# Fitting a minibinder to the helices of YciE

A protein surface that mixes nonpolar and charged groups sets a binder two competing tasks. Covering hydrocarbon pays when the shapes match, but pushing water away from a charge is costly unless a new partner replaces it. The bacterial ferritin-like metal-binding protein YciE offers such a surface, with alanines and other nonpolar residues lying among acids and bases on neighboring helices.

The target's sequence: MKLNNLNDLFVHELKDIYNAEKQITKALPKMMKEASSSQLKKAFEMHLSETEKQIERLEQVFDILGMKASGEKCKAMEGIIKEAQDMMSENADSDVMDAALIASAQRVEHYEIAGYGTLCTYAKQLGHKEILNLLHTTLEEEKATDLKLTDLAESKINVKAEHKGAK

The starting binder, 84 residues long: GDDDDDDDDDENEKMEKKIMEYWKVDAAIADIFSNLELNEEALDKAEKELEELLEKVEDESLKKEIEIFKSELKLAKKAFKKSQ

In silico complex, binder last:
């Protein structure tokens, strides 16, 4: 795709994030299986459900633009997921593995926050009001998920620090 | 008592340090892009913040991630200049 103007870059980012969302739906079941904390398993289950709705929302965006919904391979998300897979193959205590899975999920979320934030900025500049509302809804959902994962990570770290400190 | 030690797992400690690095980088990147404004000053600031972050990070996968975000900012700056 040639990136000659802001609209071209907007479409490029839409296709990138659409593919990224598809990759995430494939990765979350594996991460959920690997997680040992029931709180973390539930967080991944909710994340998968939200991601599927976000894919539908992107398809609405493509429809408004009069475009076929399609993705371009998101190399960033591919790398994030590859690193998560590598971490899941490591020997680690289950608590440490849960913390690593949370960190991997947060890398996913921060990529999506960046992507949807950028898409919202482009949609606003291009005057795409209805599209902006759809993308902003997803941006807020991704921010909320990141905060939940941060809270979960902090509770895991605090619990682990208490065990080690008590020694 | 002893709060010091039992040492134990060098492998767990390495993974925990990696996790802490992820959280710090994660929060910084999310803050940069969730507040991004499409103007020259904001885009230059965001790029500088990512460069500073890249200099602090030791983890190679995080470096690659930061480079991807830097590349995306460069495309945004180029597109913004053309839209002026």
């Amino acid at each position: 795709m040639k990136l000659n103007n802001l609209n071209d870059l907007f479409v490029h980012e839409l296709k990138d994030i659409y593919n990224a969302e598809k990759q995430i739906t494939k990765a979350l079941p594996k991460m959920m299986k690997e997680a040992s904390s029931s709180q973390l398993k539930k967080a991944f289950e909710m994340h998968l459900s939200e991601t599927e709705k976000q894919i539908e929302r992107l398809e609405q965006v493509f429809d408004i633009l009069g475009m076929k919904a399609s993705g371009e391979k998101c190399k960033a998300m591919e790398g994030i997921i590859k690193e998560a897979q590598d971490m899941m193959s490591e020997n680690a205590d289950s608590d440490v593995m849960d913390a690593a899975l949370i960190a991997s999920a947060q890398r996913v979320e921060h990529y999506e926050i960046a992507g949807y934030g950028t898409l919202c900025t482009y949609a606003k500049q291009l005057g795409h009001k209805e599209i902006l509302n759809l993308l902003h809804t997803t941006l807020e959902e991704e921010k909320a998920t990141d905060l939940k994962l941060t809270d979960l990570a902090e509770s895991k770290i605090n619990v682990k620090a208490e065990h080690k400190g008590a020694k | 008592g002893d709060d010091d030690d039992d040492d134990d797992d060098d492998e767990n400690e390495k993974m925990e340090k990696k996790i802490m690095e992820y959280w710090k980088v994660d929060a910084a990147i999310a803050d940069i892009f969730s507040n991004l404004e499409l103007n020259e000053e904001a885009l230059d600031k965001a790029e500088k913040e990512l460069e500073e972050l890249l200099e602090k990070v030791e983890d190679e996968s995080l470096k690659k991630e930061i480079e991807i975000f830097k590349s995306e900012l460069k495309l945004a700056k180029k597109a913004f200049k053309k839209s002026q």

The binder met YciE through its first helix, the following loop and its third helix. Each variant carried one or two swaps in the binder and was compared with the parent, the best design up to that point. All structures and binding effects here are computed, and only experiments could confirm them.

## Helix 1 and the nonpolar patch

The first variant combined Ile19Leu with Phe33Leu and scored below the parent. Ile19 had rested on the target's Ala100 and Ala103, and leucine kept both while reaching Ala99. At binder position 33, leucine met the target's Ala114 just as phenylalanine had. With no partner lost, the contacts did not explain the decline, and both swaps were dropped.

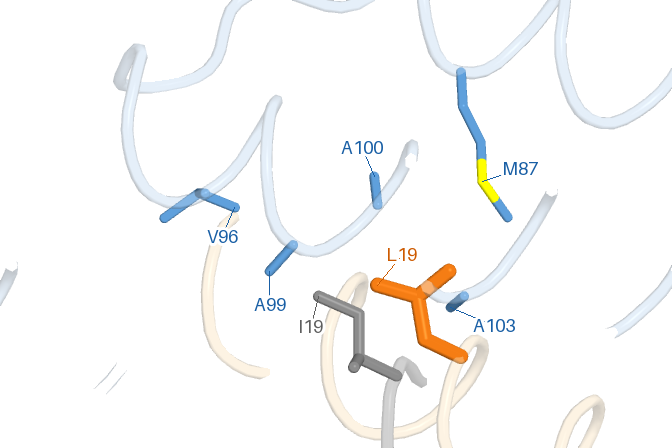
Ile19Leu beside the target's Ala99, Ala100 and Ala103, with the old side chain gray, the new one orange and target residues blue, as in all the close-ups. The close-ups each come from a single predicted structure, whose polar contacts are dashed; the discussion ignores those that don't recur across predictions.

Glu16Leu, made alone, was expected to give a much stronger binder. The glutamate had only grazed the target's Val96, whereas leucine settled against it. Farther along the helix, the binder's Met15, Trp23 and Ala27 gained contacts with the target's Met87, Ala103 and His110, respectively. Putting hydrocarbon in place of a charge beside a nonpolar patch probably helped the whole helix seat itself. This variant became the parent.

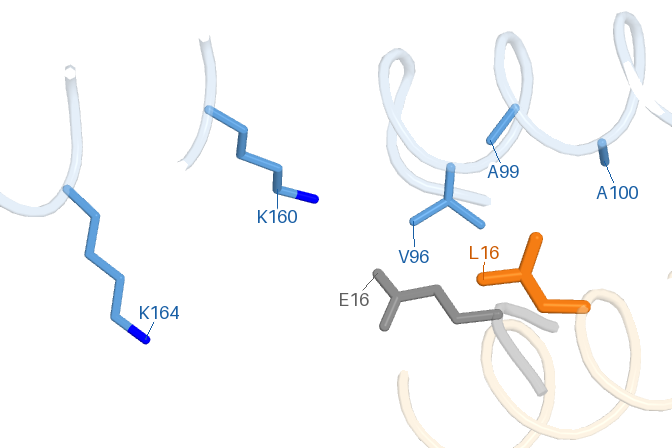
Glu16Leu near the target's Val96, Ala99 and Ala100.

## The middle of helix 1 and the far end of helix 3

A variant carrying Asp26Ile and Ala76Gly was far inferior by the score. In the parent, Asp26 lay against the target's His110 and formed a salt bridge with its Arg107, while the binder's Ala76 touched the target's Tyr122. The variant could not be placed reliably on YciE, so its contacts were unknown. Isoleucine offers polar neighbors no hydrogen bond and glycine tends to loosen a helix, so either might have contributed.

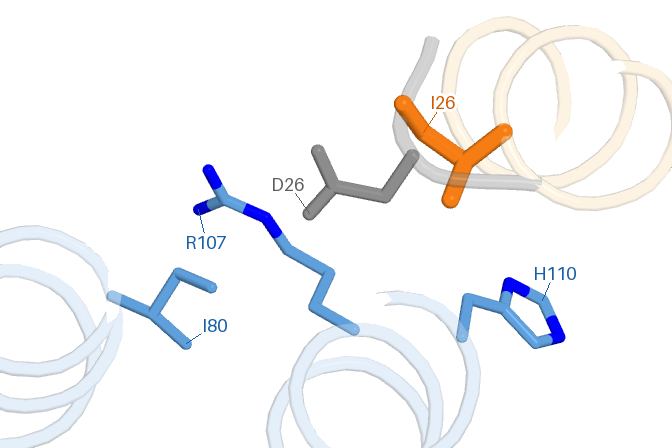
Asp26Ile with the target's Ile80, Arg107 and His110.

Trp23Pro together with Asn35Trp scored far below the parent. Trp23 had covered the target's Ala103, Gln106 and His110 and hydrogen-bonded to Gln106, while Asn35, in the binder's loop, only brushed the target's Lys143. Again no dependable binding arrangement emerged. Proline was the natural suspect because it breaks a helix's backbone hydrogen bonding, although the bulky new tryptophan could not be cleared.

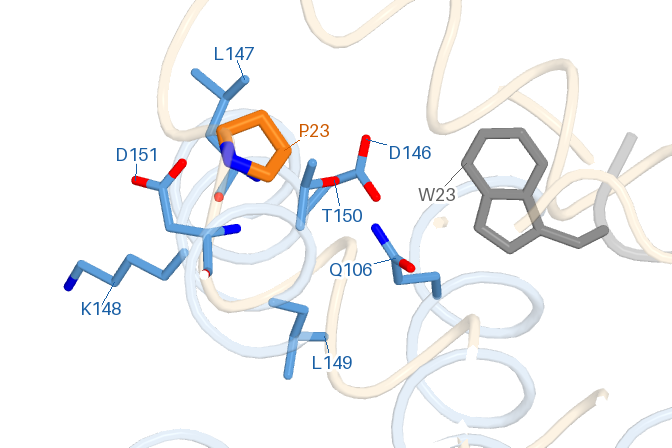
Trp23Pro, with the variant laid onto the parent's pose, shown with the target's Gln106 and residues Asp146 to Asp151.

Next came Ala30Val with Ala76Tyr, which was expected to be a far weaker binder. Ala30 had sat against the target's His110 and Ile113, and Ala76 against its Tyr122. The variant's position on the target was too uncertain to yield contacts. Alanine lets helices approach closely, so the larger side chains may have held the surfaces apart. The parent stayed unchanged.

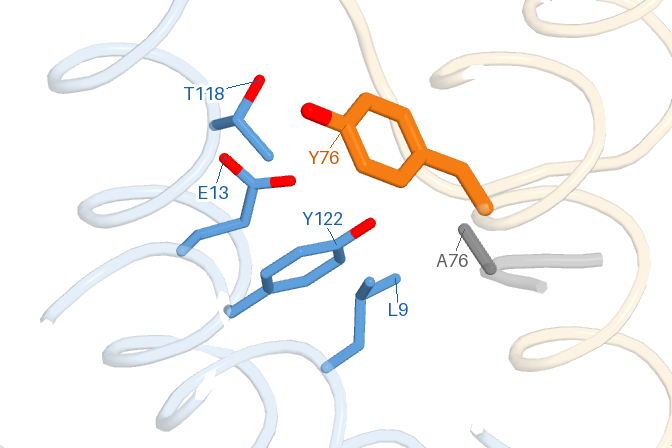
Ala76Tyr among the target's Leu9, Glu13, Thr118 and Tyr122.

## Charged groups along the interface

With Asn12Arg and Lys82Leu, the design fell far below the parent by the score. Arg12 kept the asparagine's contact with the target's Val96 and added a salt bridge to Asp93, but it also came near the like-charged Lys160. Binder position 82 only skimmed the target's Asn4 before and after. Meanwhile, the binder's Leu16 lost its packing on the target's Val96, and Trp23 its packing on Ala103. The new salt bridge apparently did not make up for repulsion or poorer seating.

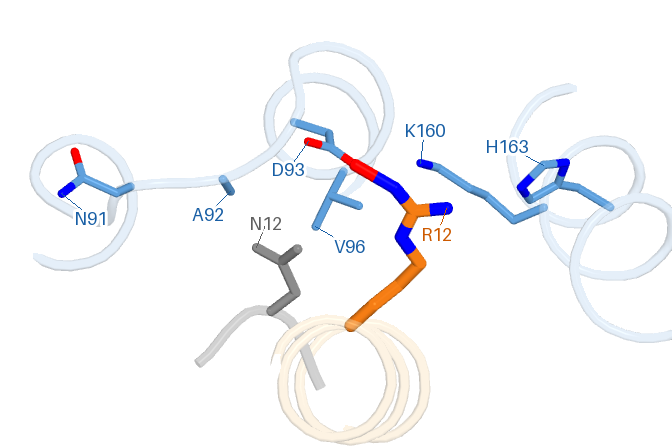
Asn12Arg near the target's Asp93, Val96 and Lys160.

Pairing Trp23Arg with Glu72Lys produced a variant that was superior by the score. Arginine, with its long stem and polar tip, preserved the tryptophan's contacts with the target's Ala103, Gln106 and His110, including the hydrogen bond to Gln106. Glu72 had hydrogen-bonded to the target's His12 but sat close to the negative Glu13. Lysine instead formed salt bridges with the target's Glu13 and Asp16. Turning repulsion into attraction was the likelier source of the gain, though neither swap was tested alone. Both were carried forward.

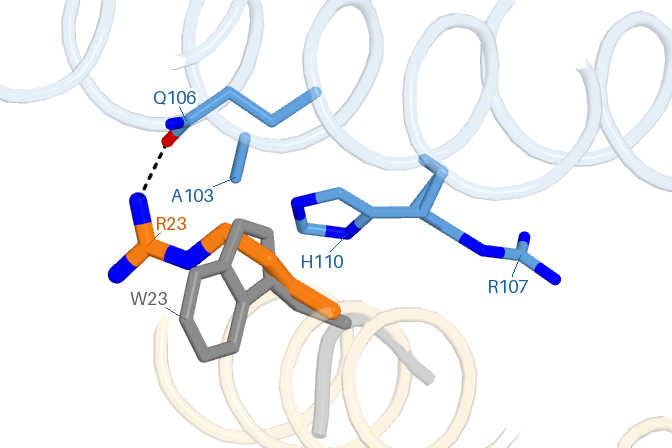
Trp23Arg alongside the target's Ala103, Gln106, Arg107 and His110.

Ser34Asp plus Phe69Ile was expected to bind much more weakly than this new parent. Serine had made only glancing contact with the target's Ile113 and Gly117, and aspartate found a salt bridge with Lys143. But where Phe69 had lain against the target's Tyr111 and Ala114, isoleucine scarcely reached either. Despite a few new contacts along helix 1, the binder's Arg23 also stopped packing on the target's Gln106. Losing the broad aromatic ring plausibly cost more than the ion pair returned.

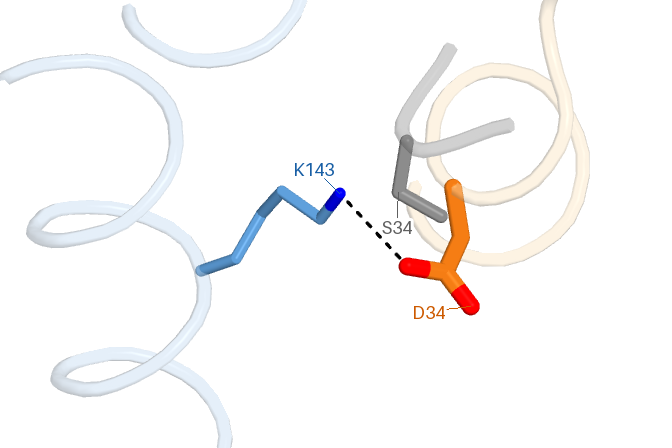
Ser34Asp and the target's Lys143, with the old binder laid onto the new pose.

## The near end of helix 1

The variant with Leu16Phe and Lys82Val scored below the parent. Leu16, which in this parent rested on the target's Ala99 and Ala100, gave way to a ring that lay against Ile157 and Lys160 instead. Valine at binder position 82 stayed as remote from the target's Asn4 as lysine had been. Phenylalanine may have been too large for the spot leucine occupied, and the pair was not kept.

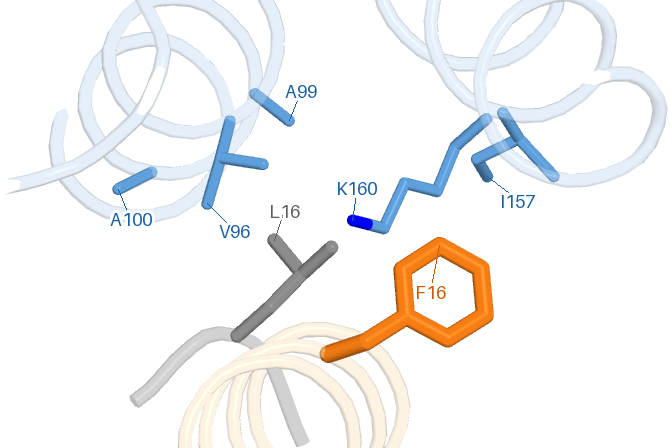
Leu16Phe between the target's Ala99 and Ala100 and its Ile157 and Lys160.

Asp9Asn left the score essentially unchanged. Neither side chain held a lasting contact with YciE, which probably explained why removing the charge mattered so little. The parent kept its aspartate.

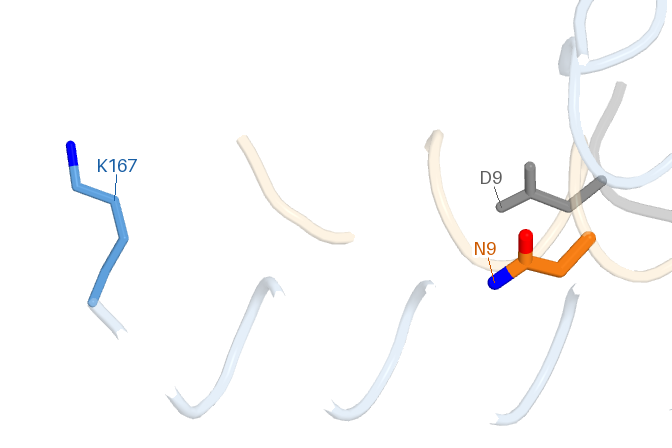
Asp9Asn with the target's Lys167.

## Around the target's Arg107 and His110

Combining Asp26Gln and Phe69Val gave a design far inferior by the score. Glutamine stayed against the target's Arg107 and His110, giving up the salt bridge while a backbone hydrogen bond formed with His110. Valine lost the phenylalanine's packing on the target's Tyr111 and hardly met Ala114. The binder's Leu36 also lost its backbone hydrogen bond to the target's Thr121. As in the Phe69Ile variant, a missing ring accompanied a large decline, which suggested that it mattered without proving so.

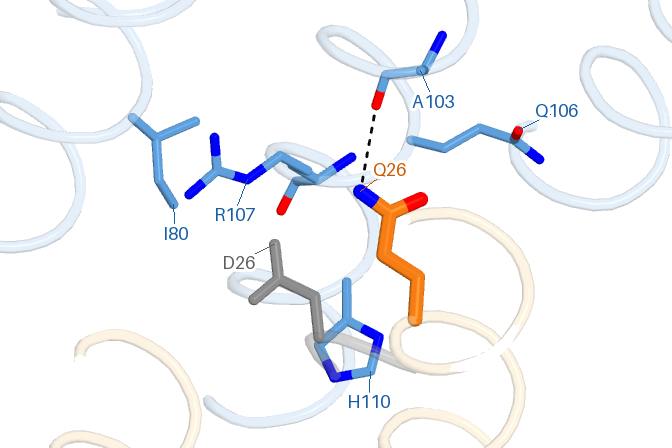
Asp26Gln near the target's Gln106, Arg107 and His110.

Leu62Phe with Ala76Val was expected to be a much weaker binder. Phenylalanine leaned on the target's Arg107, which leucine had only brushed, and valine kept the alanine's contact with the target's Tyr122. These contacts offered no clear cause. Still, glycine, tyrosine and valine at binder position 76 had now all appeared in heavily penalized pairs, hinting that alanine's size and preference for helices suited this spot.

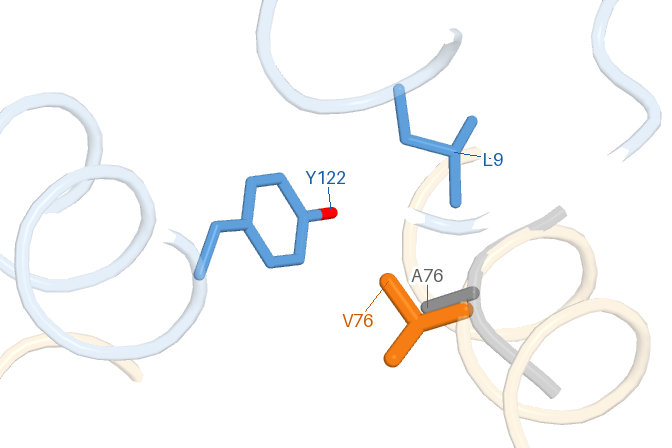
Ala76Val beside the target's Leu9 and Tyr122.

Asn12Asp and Asp26Thr together scored above the parent. Asp12 held on to the target's Val96 but no longer packed on Ala92. Thr26 remained against the target's Arg107 and His110, trading the salt bridge with the former for a hydrogen bond to the latter. The binder's Tyr22 gained a hydrogen bond to that arginine, and its Lys18 and Ile19 picked up the target's Met87 and Ala99, respectively, although Arg23 lost its packing on Gln106. The salt bridge was evidently dispensable here, perhaps because tyrosine supplied another partner. Credit could not be divided between the swaps, and both entered the parent.

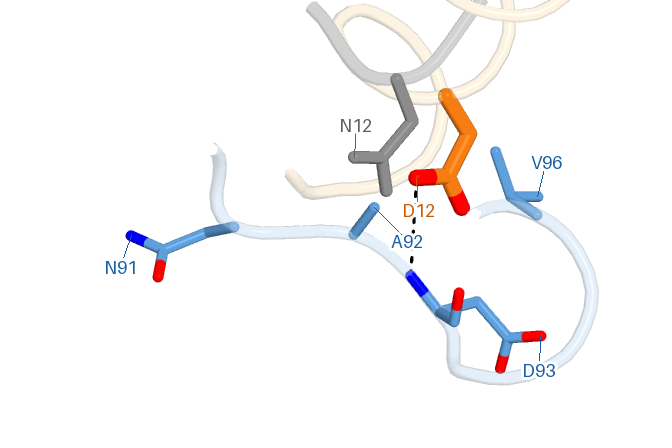
Asn12Asp near the target's Ala92, Asp93 and Val96.

## The rim of the interface

Ser34Lys with Phe80Trp scored about level with the parent. Lysine lay against the target's Ile113 and Lys143, both of which serine had only skimmed, and neither aromatic residue at binder position 80 engaged YciE consistently. Any benefit from the extra packing may have been offset by bringing two lysines together. Neither swap was retained.

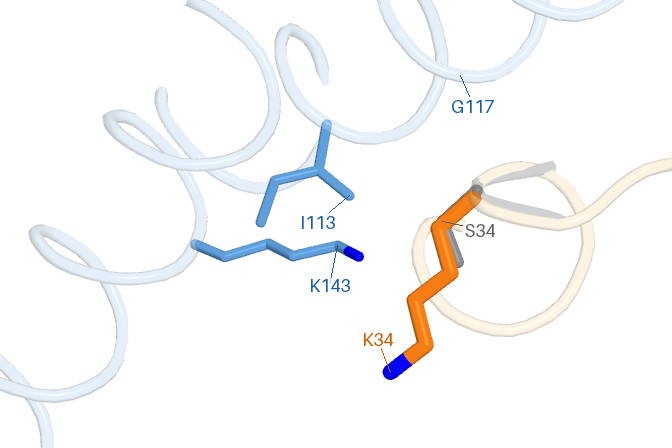
Ser34Lys with the target's Ile113, Gly117 and Lys143.

For Tyr22Ser and Ala79Leu, predicted binding was about the same as the parent's. Serine gave up the tyrosine's hydrogen bonds to the target's Glu83 and Arg107, along with its packing on Met87 and Arg107. Leucine exchanged the alanine's contact with the target's Leu6 for Asn4, Asn5 and Leu9, and the binder's Leu62 moved against the target's Arg107. Gains may have balanced losses, or Tyr22 contributed less than its contacts implied. The parent stood.

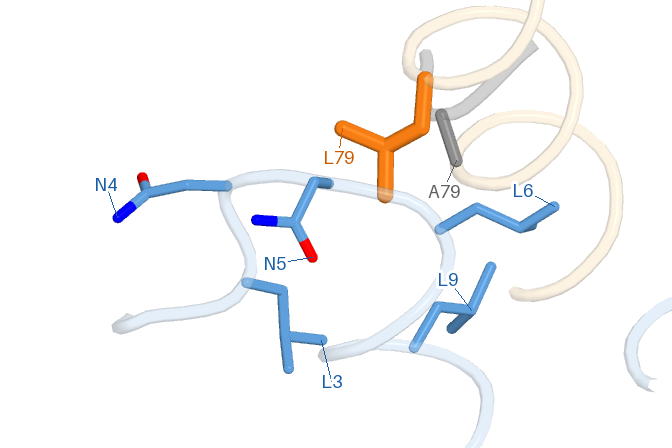
Ala79Leu next to the target's Asn4, Asn5, Leu6 and Leu9.

Ala27Ser, also paired with Ala79Leu, made no appreciable difference to the score. Binder position 27 kept its hydrogen bond to the target's His110, as might be expected of a bond made through the backbone. Leu79 again left the target's Leu6, this time spreading over Leu3, Asn4, Asn5 and Leu9. Touching more of this edge brought no evident advantage, and the swaps were set aside.

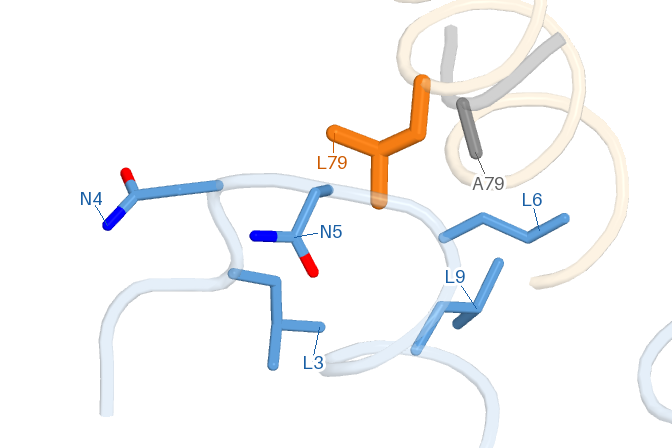
Ala79Leu against the target's stretch from Leu3 to Leu6 and its Leu9.

## What YciE asks of a binder

The best design carried Asn12Asp, Glu16Leu, Trp23Arg, Asp26Thr and Glu72Lys. It scored far above the starting binder, and its interface was predicted with confidence.

Its sequence: GDDDDDDDDDEDEKMLKKIMEYRKVTAAIADIFSNLELNEEALDKAEKELEELLEKVEDESLKKEIEIFKSKLKLAKKAFKKSQ

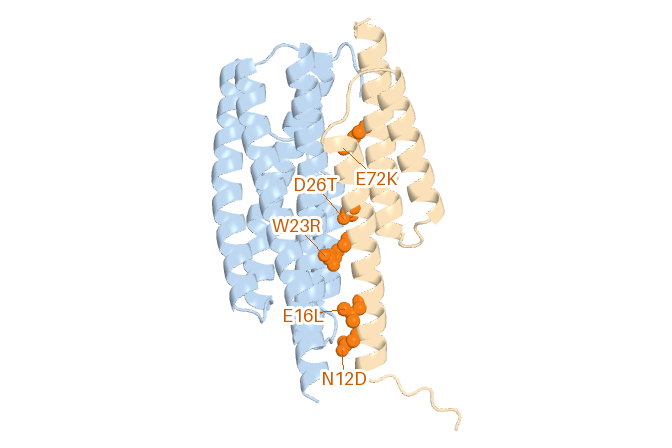
The final complex, with YciE pale blue, the binder pale orange and the side chains that differ from the start as orange spheres.

The predictions favored medium-sized nonpolar side chains over the target's patch from Val96 to Ala103, supplied by the binder's Met15, Leu16 and Ile19. Leucine at position 16 had the firmest support, as the only gain traced to a single swap. Beside the target's Gln106, Arg107 and His110, they favored side chains able to both pack and hydrogen-bond, such as the binder's Arg23 and Thr26. The binder's Phe33 and Leu38 extended the interface toward the target's Ala114 and Tyr122.

On helix 3, the predictions favored a positive charge at position 72 facing the target's Glu13 and Asp16, an aromatic ring at 69 over its Tyr111 and Ala114, and alanine at 76 against its Tyr122. These preferences came from paired swaps and were less certain, as were the things to avoid in the binder: proline within helix 1, arginine at 12, phenylalanine at 16, and added bulk at 30 or 76. Extra salt bridges and contacts at the rim brought no predicted gain in these variants, so the better guide was to preserve the close nonpolar fit and match the charges beside it.